The starting design was an 81-residue minibinder that lay against helices of its target, a carboxymuconolactone decarboxylase family protein, using its own helices 1 and 3.

Target sequence: MSKRILETEGDNLKIILGEQGFKDMLSIDGIYEDIKEYLLAIPGSIYDRPGLGLKYKEMVAITSLLTQGASEKLLKSHIQGGVNAGLTREEIVECLIQCIPYVGFPRVITAMRASFDVLYE

Starting binder: SDDEEEKQIPFLKKLAKVQYKQVQERAEEAKSNGADSEKVEALVEKAKRAKEAALGDNELEKIAMKVIAIISAGLEIKRLQ

Predicted complex (target, then binder):
Amino acid sequence: MSKRILETEGDNLKIILGEQGFKDMLSIDGIYEDIKEYLLAIPGSIYDRPGLGLKYKEMVAITSLLTQGASEKLLKSHIQGGVNAGLTREEIVECLIQCIPYVGFPRVITAMRASFDVLYE
Amino acid sequence: SDDEEEKQIPFLKKLAKVQYKQVQERAEEAKSNGADSEKVEALVEKAKRAKEAALGDNELEKIAMKVIAIISAGLEIKRLQ
């Protein structure tokens, strides 16, 4: 009868964040159970939606965060998420290059520099 | 013009070298898989000249475009396989 707004096991979110990143997101004190459910329910259920493949969802996430000027740490974690989702390093680099007309060279170069180990090692 | 640009130009020159090394590795793979050696080597030479141009430049956007040209050569070699 009553149910949560979003129901998910977070399978795709776990892929994006990796095992340890997923555990860290869900680290728990009792007072935080509502926040934990929110963190799982919203991004977890959106990543599990069937209409767009996971690697395309992560392309959207990477390019959106880059355009918005998200922190280097957050952007790098999603670039790693792209690898986890099955994007090749070449595909991720091409996504970043594609952003140059919209965000300029410096922001794209900063993203590549911050994620050099993920992309080139 | 500030600390960020001071880091970006040396980084792009590093990236030009890294990308050129990847072009060389892909060229060897493509030739061992039967790709036309003369076409592959022409693309390696194009990438080499782009790397040299990037290393010799001091304008951020020009260096970045040369790095992109190196990447393009690697993609072209991949299509020859």

All structures and binding outcomes here came from computer prediction, and none was measured. Binder helix 1 ran along the target from P106 to Y120, with its F11 lodged among target I109, M112, R113 and F116. Helix 3 covered target F105 and I97, and binder R26 and K78 formed salt bridges with target E90. Each round made swaps in the binder and was judged against the incumbent, the best design so far.

Round 1 combined E4->M with E61->G and gave a poorer predicted binder. Binder E4 had hydrogen-bonded to target T110 and paired with R113, whereas methionine only grazed P106 and T110. Glycine gave up most of the contact with target F105. Either loss could have been responsible.

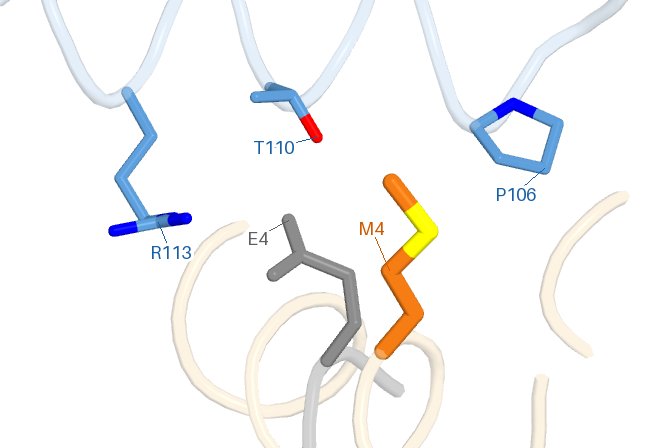
E4->M near target P106, T110 and R113, with the old side chain gray, the new one orange and target residues blue. Only one of the repeated predictions is pictured each time, with dashes for its possible hydrogen bonds; the discussion ignores those that don't recur across predictions.

In round 2, F11->Y with E61->K was predicted to be severely damaging. No reliable bound arrangement emerged. Binder F11 had sat in a largely nonpolar pocket, where tyrosine's hydroxyl might lack room or a partner, though this round alone could not separate the swaps.

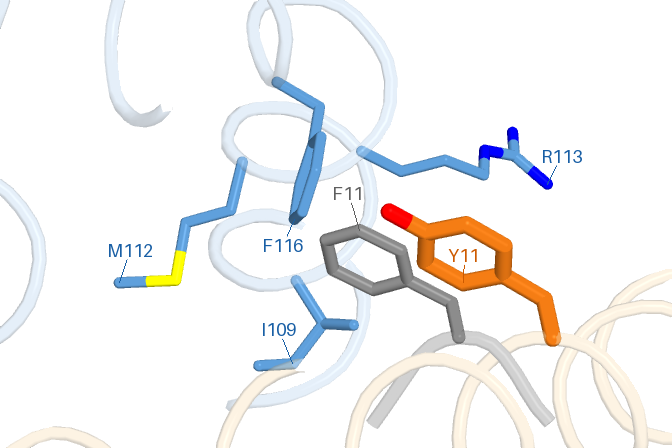
F11->Y among target I109, M112, R113 and F116.

Predicted binding was sharply reduced by F11->N with V18->I in round 3, and the binder could not be placed with confidence. Small, polar asparagine probably could not fill the ring's pocket, but the extra bulk at binder position 18, beside target F116 and Y120, may also have mattered.

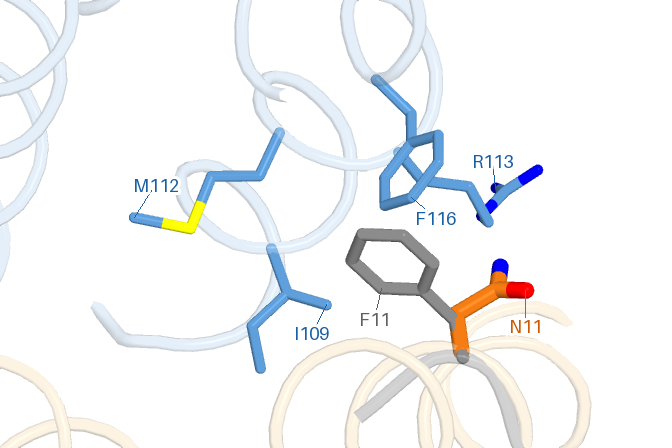
F11->N, overlaid on the earlier design's pose, with target I109, M112, R113 and F116.

Round 4 made E61->K alone, which was predicted to be tolerated, and the incumbent stayed. Lysine rested against target F105 as glutamate had, suggesting that the carbon stem mattered more than the charge. This also pointed to F11->Y as the likely cause of the loss in round 2.

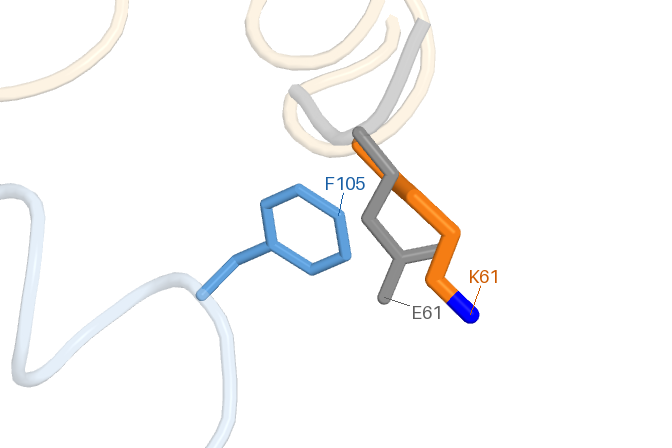
E61->K beside target F105.

With R26->K and L75->I in round 5, predicted binding was essentially unchanged. Lysine preserved the salt bridge to target E90, and isoleucine settled against target E94, which leucine had only brushed. Neither swap was kept.

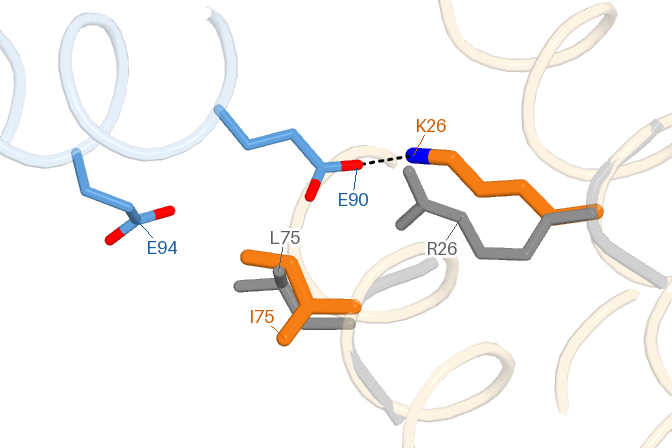
L75->I and R26->K near target E90 and E94.

Round 6 paired L12->F with K78->N and was computed to be highly unfavorable, yielding no trustworthy complex. Binder L12 had fitted against target I109, where a rigid ring might be too bulky, and neutral asparagine could not replace the salt bridge from binder K78 to target E90.

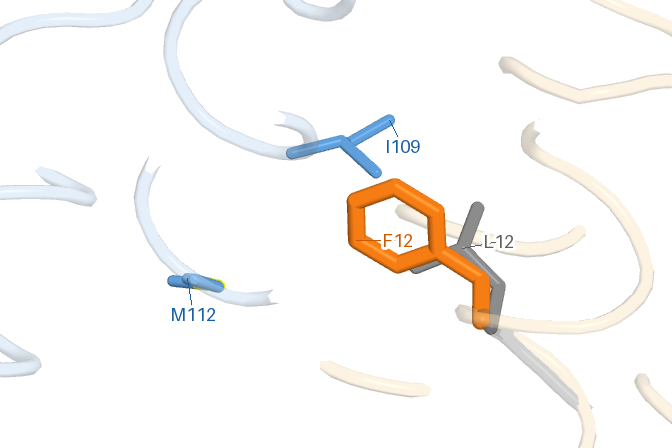
L12->F, overlaid on the earlier design's pose, with target I109 and M112.

L12->F returned with K78->Y in round 7, giving a far poorer predicted binder whose position was again uncertain. Both rounds enlarged residue 12 and removed the charge at 78, so crowding and the lost salt bridge remained equally possible explanations.

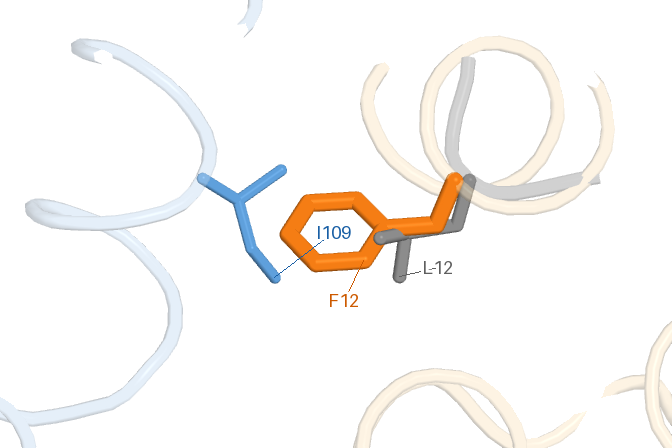
L12->F, overlaid on the earlier design's pose, with target I109.

E4->N, in round 8, left predicted binding about the same and was not adopted. Asparagine held neither target T110 nor R113, but neighboring binder D3 took over the hydrogen bond to T110. The glutamate's contacts therefore seemed replaceable.

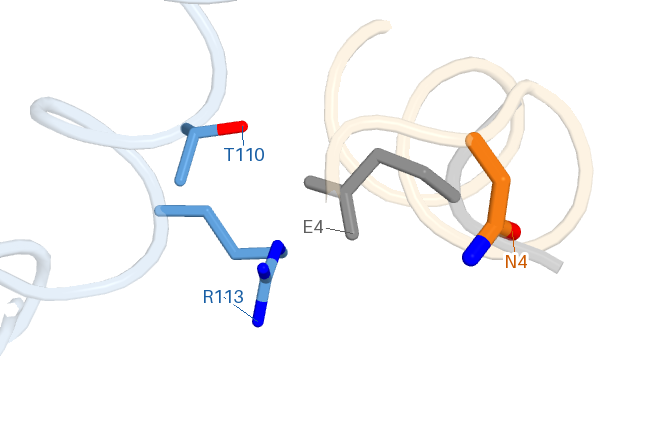
E4->N near target T110 and R113.

In round 9, K14->I with E61->I was predicted to impair binding. The long stem of binder K14 had lain against target F116, and the shorter isoleucine lost that contact. Position 61 still met target F105, although a branched side chain may have fitted it less well.

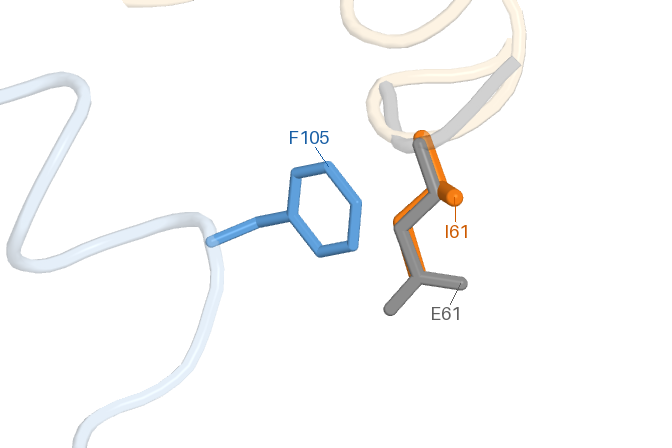
E61->I beside target F105.

Round 10 tried E61->P, which was computed to be unfavorable. Proline still touched target F105, but binder I68 lost its contact with target I97. Because proline lacks a backbone NH and restricts the chain, it may have shifted helix 3.

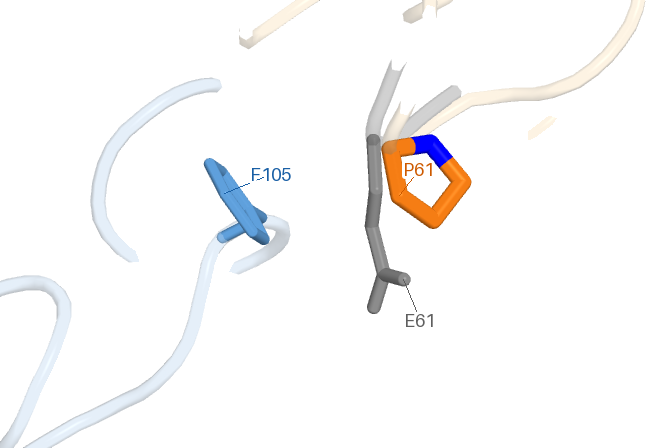
E61->P beside target F105.

Q19->V was predicted to improve binding in round 11 and became part of a new incumbent. Glutamine had both hydrogen-bonded to and rested against target Y120, and valine kept only the nonpolar contact. Binder L15 gained contact with target F116 and binder Q22 with Y120, while binder I68 left target I97. A compact side chain perhaps let helix 1 sit closer to the aromatic rings, outweighing the lost hydrogen bond.

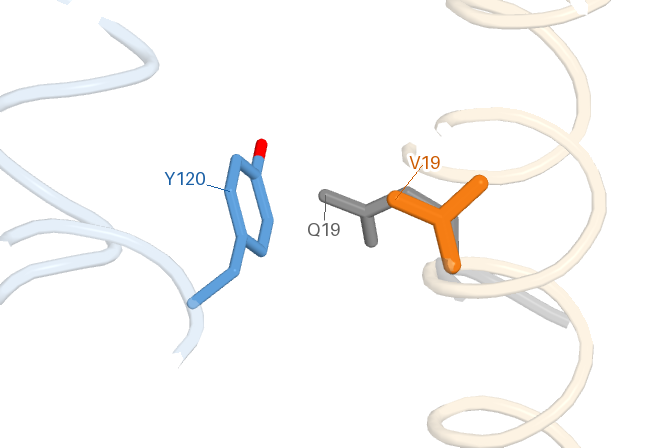
Q19->V beside target Y120.

Round 12 brought E6->K and P10->A, which together were predicted to be advantageous and were carried forward. Neither position contacted the target consistently, before or after. Elsewhere, binder I68 regained target I97 and binder K7 left target R113. Direct contacts did not explain the gain; replacing proline may have steadied helix 1, but neither swap was tested alone.

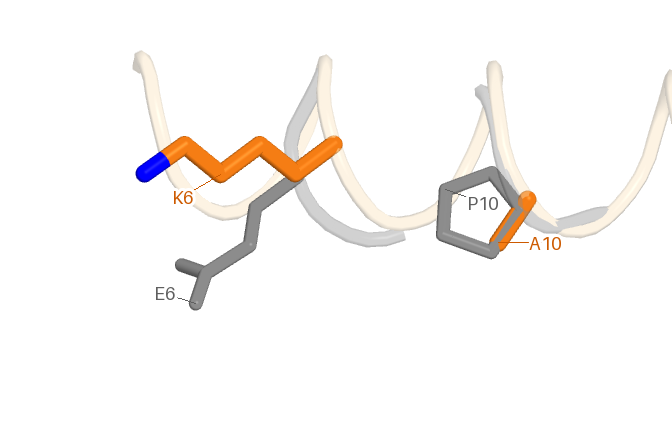
E6->K and P10->A, with no target residue close enough to be drawn.

In round 13, L15->N produced a much poorer predicted binder, with no dependable placement on the target. Leucine had nestled among target M112, F116 and Y120. An amide of similar size presumably could not satisfy its hydrogen bonds in such greasy surroundings.

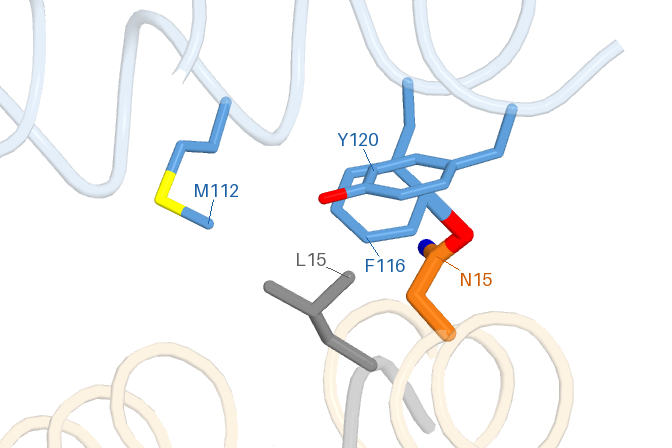
L15->N among target M112, F116 and Y120.

Predicted binding was reduced in round 14 by E61->G with I71->T. Glycine again kept little contact with target F105. Binder I71 had lightly touched target V93, E94, I97 and Y120, while threonine reached only E94, and binder V18 and Q22 both lost Y120. Either swap may have loosened the fit.

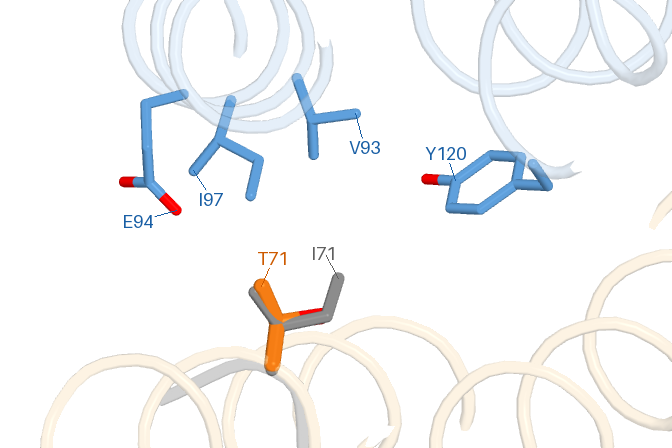
I71->T near target V93, E94, I97 and Y120.

Round 15 made L15->D, which was predicted to be very damaging and gave no credible complex. Burying a carboxylate against target M112, F116 and Y120 would mean stripping away its water. Along with the asparagine result, this argued that binder position 15 needed a hydrophobic side chain.

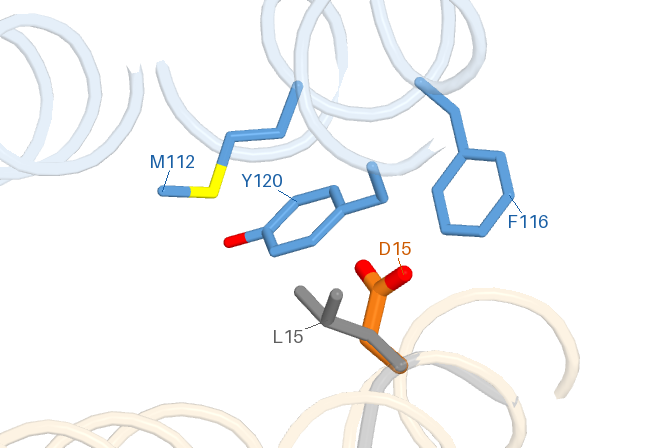
L15->D, overlaid on the earlier design's pose, with target M112, F116 and Y120.

In round 16, Q8->N with G74->N was computed to be favorable, and both entered the incumbent. The shorter amide at position 8 gave up target P106, including a backbone hydrogen bond, but kept I109 and the bond to T110 and added one to R113. Binder N74 merely skimmed target E90, which glycine had not engaged. Binder L60 moved from target I109 to P106, and binder K7 returned to target R113. The new hydrogen bond was a plausible contributor, though the swaps were never separated.

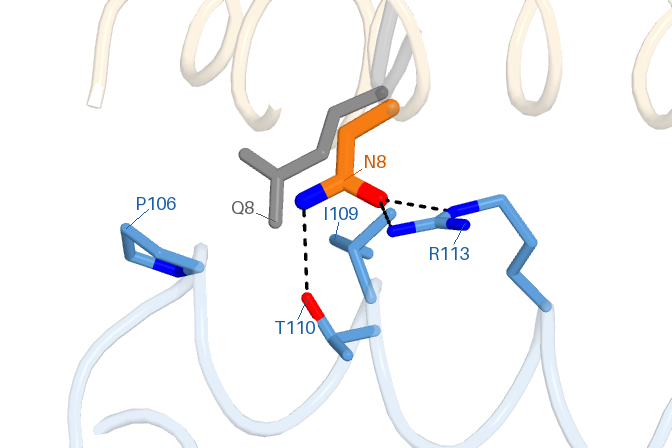
Q8->N among target P106, I109, T110 and R113.

N8->Y with I71->V, in round 17, was predicted to impair binding greatly. Tyrosine spread across target P106, I109 and R113 and still bonded to T110, but the hydrogen bond to R113 disappeared, as did that arginine's contacts with binder E4 and K7. Valine lost the faint contacts with target V93 and Y120. The ring may have disturbed the polar network, although trimming position 71 could also have cost something.

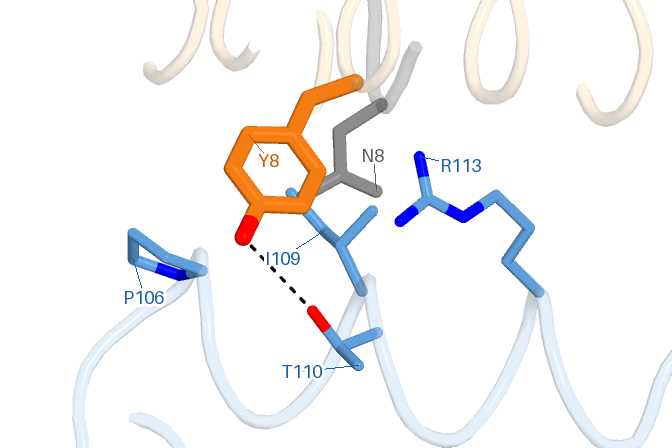
N8->Y among target P106, I109, T110 and R113.

Round 18 combined E4->T with K14->H, which were predicted to be tolerated but did not displace the incumbent. Threonine gave up the bonds to target T110 and R113 but also removed a negative charge near target E72, a possible trade-off. Histidine maintained the contact with target F116.

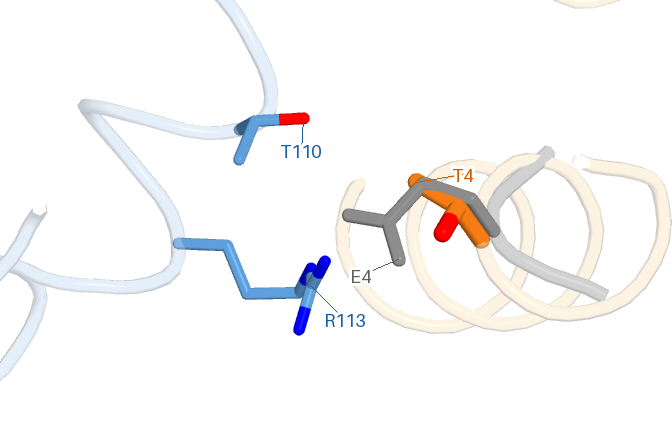
E4->T near target T110 and R113.

The best design overall was that of round 16, carrying E6->K, Q8->N, P10->A, Q19->V and G74->N. It was a far better predicted binder than the start, with a confidently modelled interface.

Final binder: SDDEEKKNIAFLKKLAKVVYKQVQERAEEAKSNGADSEKVEALVEKAKRAKEAALGDNELEKIAMKVIAIISANLEIKRLQ

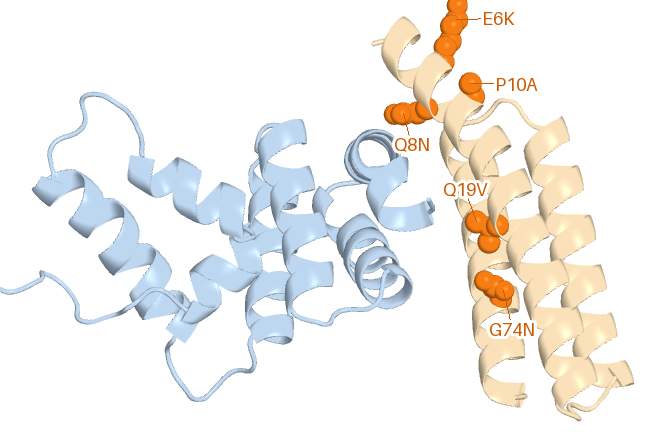
The final complex, with the target pale blue, the binder pale orange and side chains that differ from the start as orange spheres.

For this target, the predictions favored a hydrophobic face on binder helix 1 covering target I109, M112, F116 and Y120: phenylalanine at 11, leucine at 12 and 15, and valine at 18 and 19. The best design added a small amide at 8 for target T110 and R113, and positive side chains at 26 and 78 for target E90. Binder position 61 accepted glutamate or lysine against target F105, position 14 lysine or histidine against target F116, and position 4 several polar residues.

The predictions weighed most clearly against polar side chains at binder position 15, proline at 61 and, by inference, departures from phenylalanine at 11. On the weaker evidence of paired swaps, they also discouraged aromatic rings at 8 and 12, glycine at 61, smaller residues at 71 and loss of the charge at 78.